# Fitting a nanobody to the helices of a UPF0122 protein

A protein surface that mixes aromatic rings with charged groups poses an awkward problem. Covering the rings releases water favorably, but covering a carboxylate is costly unless the binder replaces its hydrogen bonds. A largely helical site on UPF0122 protein AN640_05395, from an unclassified Candidatus Epulonipiscium, presented this mixture to a 118-residue nanobody.

Target sequence: MEKFIEITYLFDFYHSLLTQKQQDIIVKYYFEDLSLAEIGEILNISRQGVYDSVKKAEHKLFEHEQKLKLWHKFKKQNNLLNQLEELEIDNLAVKDLIHQLRSEL

Starting nanobody: QVQLVEYGGGSVQAGGYLRLSCVASGSIYNIFAMGWYRQAPGKERELVASIYLAGFTLYADSVKGRFTISRDNAKNTVYLQMNSLKPEDTAVYYCAADPLYSRTYDYWGQGTQVTVSS

Here is the predicted structure of the unmutated complex.
């Protein structure tokens, strides 16, 4: 999976565990597609300072994932649910449970 | 395949409120990103708000503090609560979905008209 995509998934799960500064820098770079130079102009810091801040925020996201594995578990659970649906079990209670599990992910 | 249907558009006076909903149907689960876009006559379509799988939200600057996006995964529904409406908010509002995070919204609703009169 491309790193850009991976960071956006990790941020979706872990953004509330980052500082406001870290959240702001990730949003500008990954979601608003601003260049490091553009972000530097907005925040009145050097391009290198922006780069360093982005890398610190990225490392924090990976650290949270290493400990909590929320995204890994989500992917695994979603894959298992997809396999269950492919079995085409003709049972309304089973279908309802699969639906409930998907809505809680 | 994903089908999106918008509800809740209409006409209100400036300062009013509306709540839009977008119901997704088809063989879809855990859509990565859903959003609202709008297009006023003679203008390009613009992002209004996005909501992501785990609940992160993003808003256009012009609507921050006035609009709130939310989702109900059990109903496959995304909402846009629009408060303190202004004539500048007049547009056709479209629901869009990016189920696999392709960075492009591949699925679009038909749109619902929102008209804000002074």
């Amino acid at each position: 999976m491309e790193k850009f995509i991976e960071i956006t998934y990790l941020f979706d799960f872990y953004h509330s565990l980052l500082t406001q500064k870290q959240q702001d820098i990730i949003v500008k770079y990954y979601f608003e597609d601003l260049s490091l130079a553009e972000i530097g102009e907005i925040l009145n810091i050097s391009r290198q300072g922006v780069y360093d801040s982005v890398k610190k925020a990225e490392h924090k996201l990976f650290e949270h994932e290493q400990k909590l594995k929320l995204w890994h578990k989500f992917k695994k659970q979603n894959n298992l649910l997809n396999q269950l649906e492919e079995l085409e079990i003709d049972n309304l209670a089973v279908k309802d449970l699969i639906h409930q599990l998907r809505s809680e992910l | 395949q994903v089908q999106l249907v918008e509800y809740g558009g209409g006409s209100v006076q400036a300062g009013g409120y509306l709540r839009l909903s977008c119901v997704a149907s088809g063989s879809i689960y855990n859509i990565f990103a859903m959003g609202w876009y709008r297009q006023a006559p003679g203008k390009e379509r613009e992002l209004v708000a996005s909501i992501y799988l785990a609940g992160f939200t993003l808003y256009a600057d012009s609507v921050k503090g006035r609009f709130t996006i939310s989702r109900d995964n059990a109903k496959n529904t995304v909402y846009l609560q629009m408060n303190s409406l202004k004539p500048e908010d007049t547009a056709v509002y479209y629901c869009a979905a990016d189920p696999l995070y392709s960075r492009t919204y591949d699925y679009w609703g038909q749109g619902t008209q929102v008209t804000v009169s002074s």

Nothing was measured: all structures and effects on binding were predicted by a model. Numbering runs sequentially along each chain, rather than by an antibody scheme.

At the start, the nanobody's CDR2 loop offered backbone hydrogen bonds to target Asp12. CDR1 reached from target Tyr9 to Arg102, and CDR3 lay against target Phe4, Ile5 and Thr8. Each variant was made from the running best, initially this design.

## G55K/Y101R

The predicted verdict on G55K/Y101R was an equivalent binder. In CDR2, Lys55 kept glycine's backbone hydrogen bond to target Asp12. In CDR3, Arg101 lay against target Ile5 and Thr8 as tyrosine had, adding a hydrogen bond to the backbone of target Tyr30. With no net benefit, neither substitution was kept.

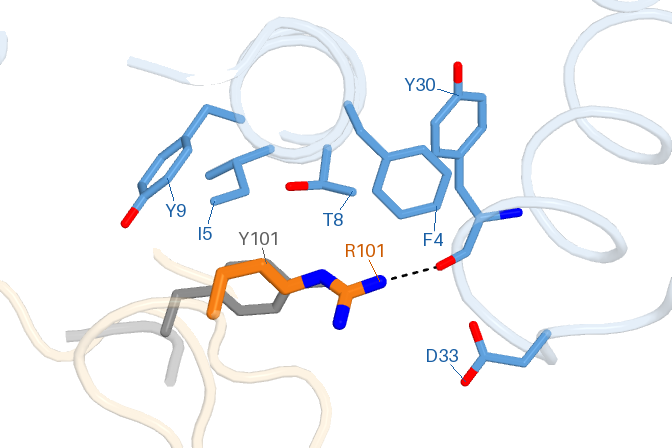
Y101R near target Ile5, Thr8 and Tyr30, with the old side chain gray, the new one orange and target residues blue. Throughout, dashed lines are the polar contacts of just the one model drawn; the text goes by what most predictions agree on, which may be fewer bonds.

## N30S/F56S

The computed binding call for N30S/F56S was a large loss. Binder Asn30 had touched target Phe74 and hydrogen-bonded to Asn78, while binder Phe56 had nestled among target Phe11, Asp12, His15, Val27 and Phe31. The variant could not be placed reliably. Serine was probably too small to replace that ring, though either substitution could have contributed.

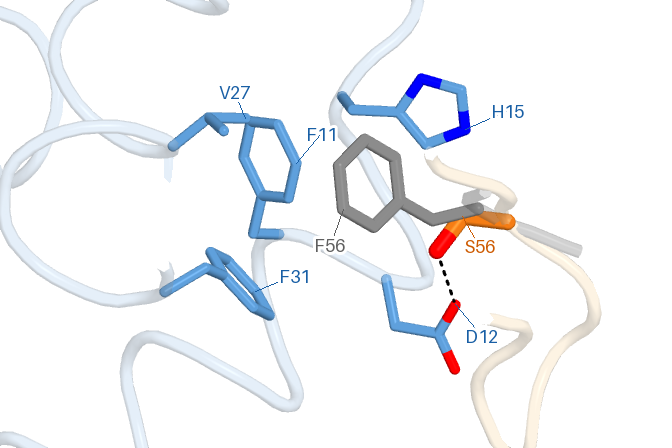
F56S among target Phe11, Asp12, His15, Val27 and Phe31.

## F32L/G55F

After F32L/G55F, predicted affinity was lower. In CDR1, Leu32 retained phenylalanine's contact with target Tyr9 and added Thr8. Binder Phe55 kept the backbone bond to target Asp12 and reached Phe13. Binder Asn30 lost its hydrogen bond to target Asn78, a possible cost, but the local contacts did not explain the decline.

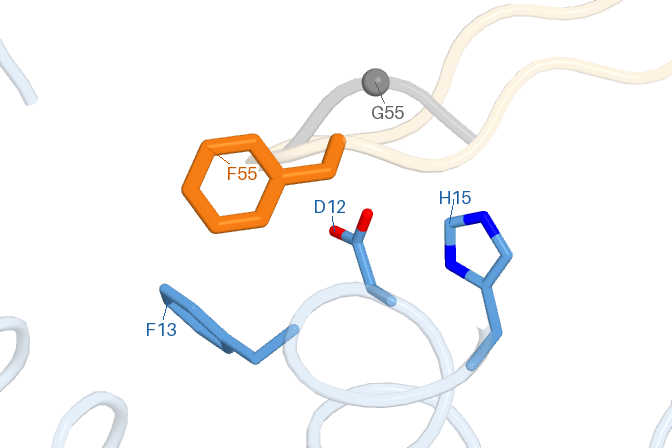
G55F beside target Asp12, Phe13 and His15.

## Y52N/F56W

Built from the running best, Y52N/F56W was predicted to be much the weaker binder. Both original CDR2 rings had rested against target Asp12 and Phe31, and no dependable pose emerged once one shrank and the other grew. Lost packing or new crowding could have been responsible.

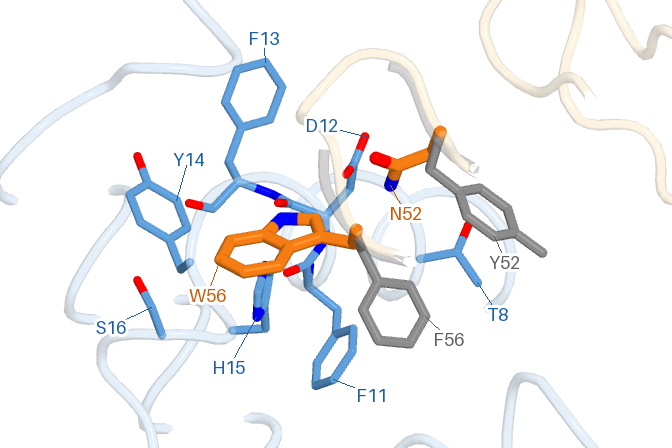
Y52N/F56W laid onto the earlier design's pose, near target Phe11, Asp12, Phe13 and His15.

## F32Y/Y101Q

Once F32Y/Y101Q was in the sequence, modelled affinity was higher. Binder Tyr32 kept the contact with target Tyr9, and its hydroxyl allowed hydrogen bonds to the side chain and backbone of target Thr8. Binder Gln101 gave up Thr8 but stayed against target Ile5. Farther away, binder Tyr29 gained hydrogen bonds to target Asn82 and Arg102. These polar contacts may have helped, though neither substitution could take sole credit. The pair entered the running best.

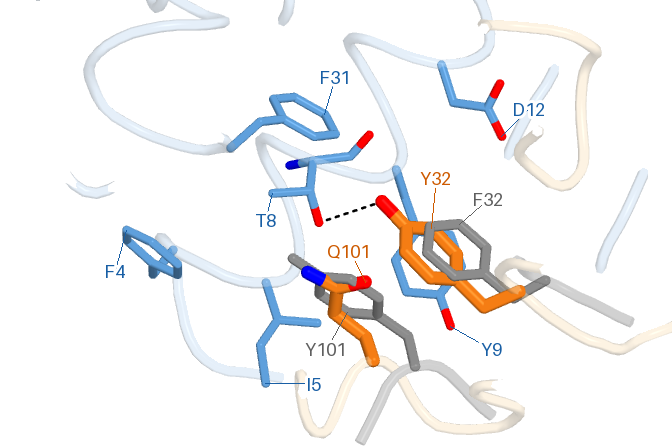
F32Y/Y101Q near target Ile5, Thr8, Tyr9 and Asp12.

## F56W/D98L

In silico, F56W/D98L raised affinity, and both substitutions were carried forward. Trp56 met the same target residues as phenylalanine, including Phe11, Val27 and Phe31, perhaps covering them more fully. CDR3 position 98 had no lasting target contact before or after, but may have influenced the loop's shape: binder Leu100 now reached target Tyr9, and binder Gln101 reached target Met1. Meanwhile, binder Tyr29 lost its recent hydrogen bonds.

Since tryptophan was accommodated here, Y52N became the likelier cause of the Y52N/F56W loss.

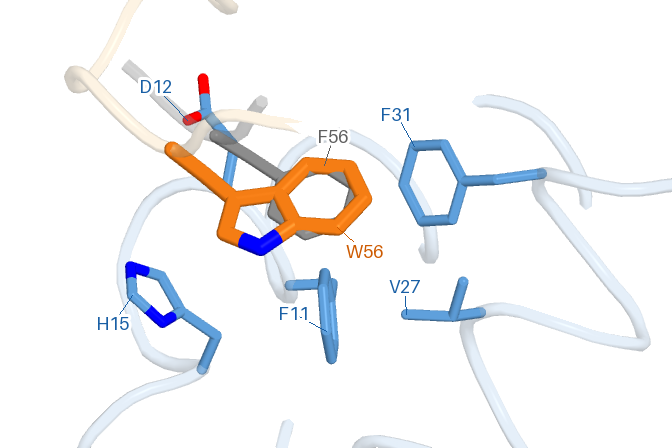
F56W among target Phe11, Asp12, His15, Val27 and Phe31.

## Q101Y

For Q101Y, the modelled verdict was an equivalent binder. Like glutamine, the restored tyrosine touched target Met1 and bonded through its backbone to target Tyr9. Its ring also leaned on target Tyr9 and Trp71, but the extra packing brought no evident advantage, so Gln101 stayed.

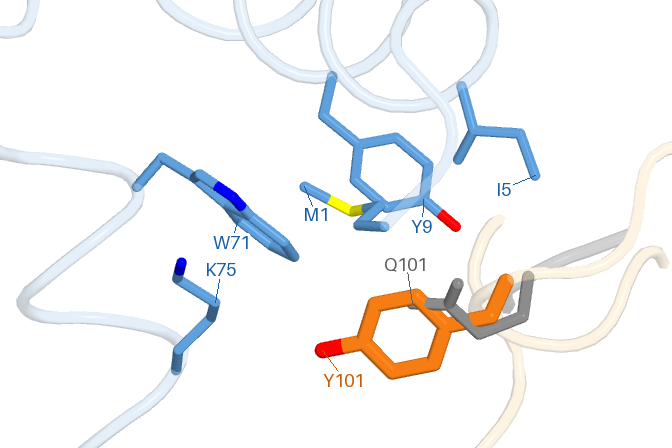
Q101Y near target Met1, Tyr9 and Trp71.

## Y52F/A54D

The binding prediction for Y52F/A54D was a large loss, with no trustworthy pose. Binder Tyr52 had lain against target Asp12 and Phe31, and binder Ala54 against target Asp12 and Phe13. Aspartate at 54 would put one negative charge beside another, a plausible penalty, although removing the tyrosine hydroxyl may also have mattered.

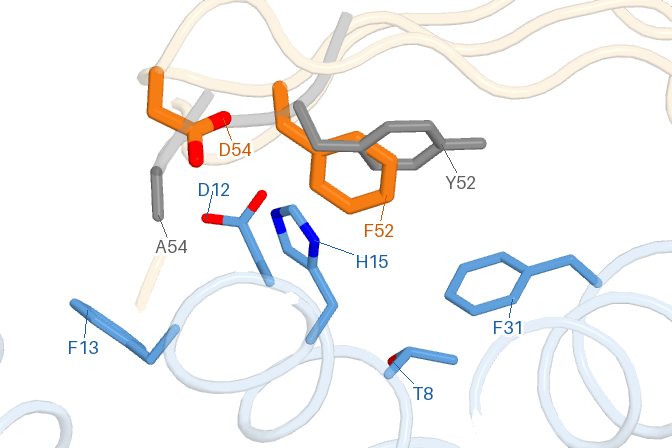
Y52F/A54D beside target Asp12, Phe13 and Phe31.

## Y52H/R103I

After Y52H/R103I, computed affinity was far lower, and the complex was too uncertain to interpret. In the running best, CDR3 Arg103 formed a salt bridge with target Glu2 and lay along Phe4 and Ile5. Isoleucine could not supply that charge, while histidine at 52 offered target Phe31 a smaller ring. Either could have hurt.

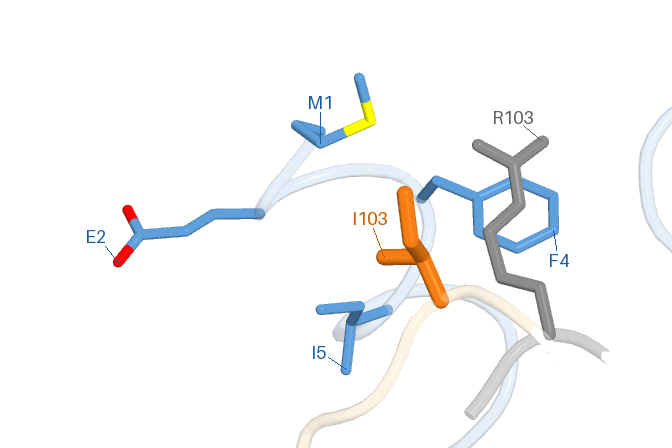
R103I near target Met1, Glu2, Phe4 and Ile5.

## G55F/R103G

The G55F/R103G variant was modelled as far weaker than the running best. Gly103 lost arginine's salt bridge to target Glu2 and its packing against Phe4, only grazing Ile5. Binder Phe55 lost the backbone hydrogen bond to target Asp12. CDR2 and CDR3 thus appeared to loosen together.

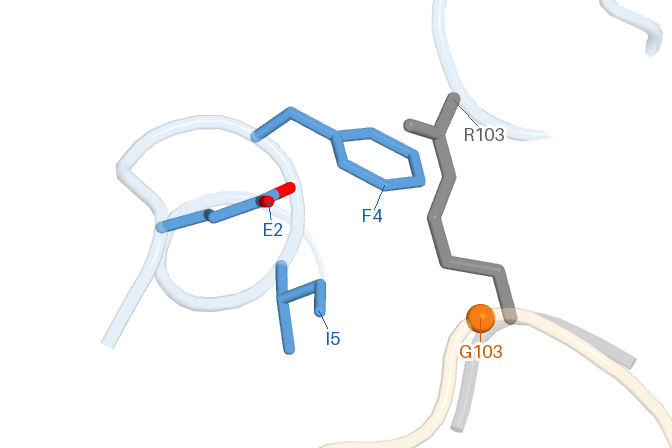
R103G beside target Glu2, Phe4 and Ile5.

## Y32F

With Y32F in the sequence, expected affinity was higher, and this reversion became the running best. Phe32 surrendered the hydrogen bond to the backbone of target Thr8 but packed against Thr8, Tyr9 and Asp12. Binder Tyr29 also gained a backbone hydrogen bond to target Asn78. Perhaps the hydroxyl's bond had not repaid the cost of taking it out of water. A substitution that arrives in a successful pair can still be worth undoing.

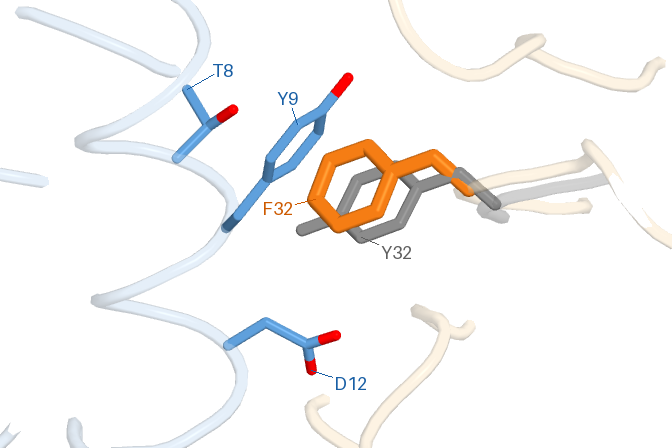
Y32F against target Thr8, Tyr9 and Asp12.

## L58Y

In silico, L58Y left affinity about the same. CDR2 Leu58 had only brushed target Val27 and Phe31, whereas tyrosine settled against target Val27 and Glu32 and hydrogen-bonded to the latter. That bond may simply have replaced one with water. Leucine was retained.

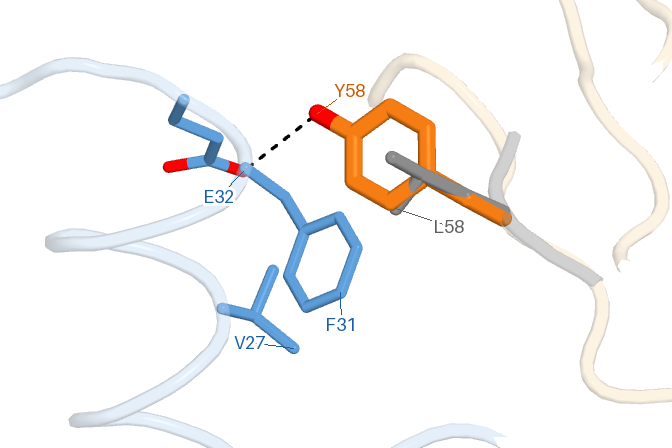
L58Y near target Val27, Phe31 and Glu32.

## Y52D/A54R

The predicted verdict on Y52D/A54R was a badly impaired binder, lacking a credible pose. Asp52 replaced a ring that had touched target Asp12 and Phe31, inviting repulsion from the former. Arginine at 54 might have complemented that charge, but was possibly too bulky for alanine's place against target Asp12 and Phe13.

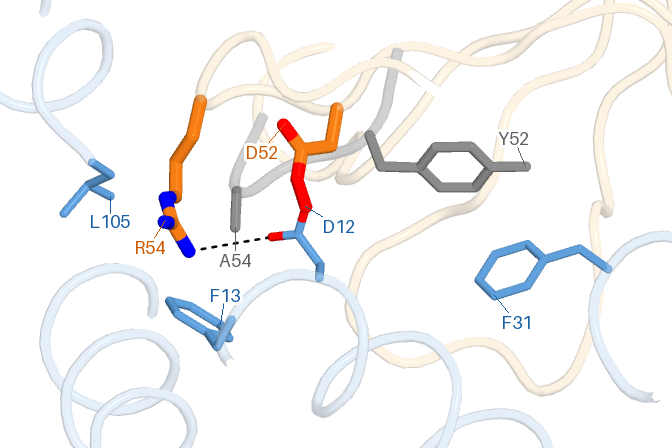
Y52D/A54R near target Asp12, Phe13, Phe31 and Leu105.

## F32Y/G55D

The computed call for F32Y/G55D was a large loss of binding. Tyr32 regained its bond to the backbone of target Thr8, while binder Asp55 lost glycine's bond to target Asp12. Tyrosine alone had already compared unfavorably in this background. The steeper drop suggested an added penalty from Asp55, plausibly repulsion between carboxylates.

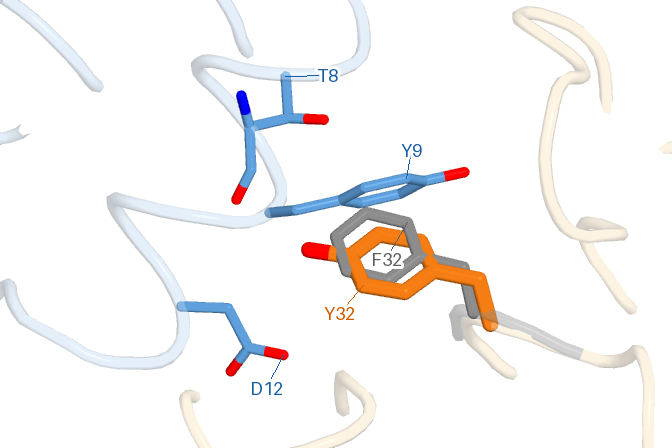
F32Y beside target Thr8, Tyr9 and Asp12.

## L53Y/Q101I

After L53Y/Q101I, modelled affinity was much lower. In CDR2, Tyr53 kept leucine's contacts with target Asp12 and Phe74 and added Phe13 and Leu105. Binder Ile101 preserved glutamine's contacts with target Met1 and Tyr9. However, framework residues Asn73 and Ala74 lost their respective contacts with target Ser103 and His99. The larger ring may have displaced the nanobody, though its effect was not isolated.

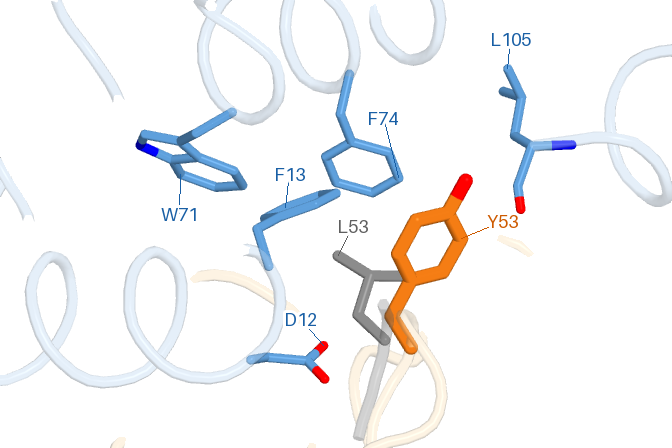
L53Y among target Asp12, Phe13, Phe74 and Leu105.

## F32A

Made from the running best, F32A was predicted to bind neither more strongly nor more weakly. Ala32 still touched target Tyr9 but no longer Thr8 or Asp12, while binder Leu53 gained contact with target Phe13, possibly compensating. The ring appeared dispensable, but Phe32 stayed.

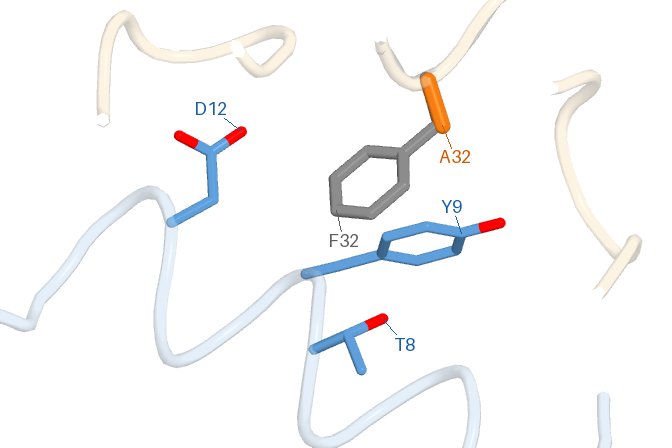
F32A beside target Thr8, Tyr9 and Asp12.

## A54G/L58I

Once A54G/L58I was introduced, predicted affinity was far lower. Gly54 kept the backbone bond to target Asp12 but lost alanine's packing against Asp12 and Phe13. Binder Ile58, like leucine, only skimmed target Val27, and binder Gln101 lost touch with target Met1. The missing methyl group and a floppier CDR2 offered a plausible explanation, without excluding a role for Ile58.

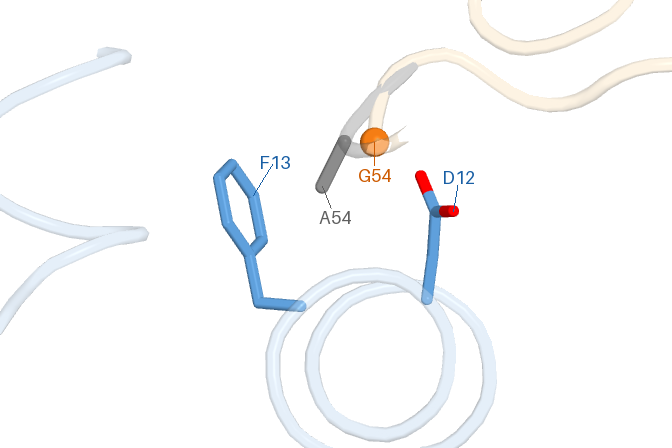
A54G beside target Asp12 and Phe13.

## The final design: F56W/D98L/Y101Q

The overall best was the design produced by Y32F. It differed from the start by F56W/D98L/Y101Q and was predicted to bind far better, with a confidently modelled interface.

Final nanobody: QVQLVEYGGGSVQAGGYLRLSCVASGSIYNIFAMGWYRQAPGKERELVASIYLAGWTLYADSVKGRFTISRDNAKNTVYLQMNSLKPEDTAVYYCAALPLQSRTYDYWGQGTQVTVSS

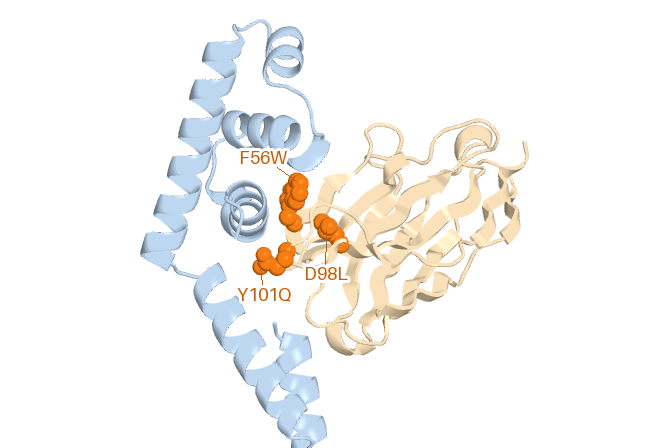
The final complex, with the target pale blue, the binder pale orange and the F56W/D98L/Y101Q side chains as orange spheres.

## What this target wants from a binder

The predictions favored a CDR2 whose backbone at positions 53 to 56 hydrogen-bonded to target Asp12. Around that anchor, they favored Tyr52 against target Phe31, Leu53 against target Phe74, a small Ala54 against target Phe13, and a large aromatic at 56. Tryptophan there did best, in company with Leu98.

In CDR3, the favored designs kept Arg103 along target Phe4 and Ile5, while position 101 accepted glutamine or tyrosine. In CDR1, position 32 did better with nonpolar phenylalanine or alanine than with tyrosine.

The predictions argued against acidic residues near target Asp12, phenylalanine at binder position 55, tyrosine at 53, serine at 56, and replacing Tyr52, Ala54 or Arg103. All these warnings came from paired substitutions, so individual blame remained uncertain. Overall, the model favored preserving the close fit around target Asp12 over collecting extra contacts elsewhere.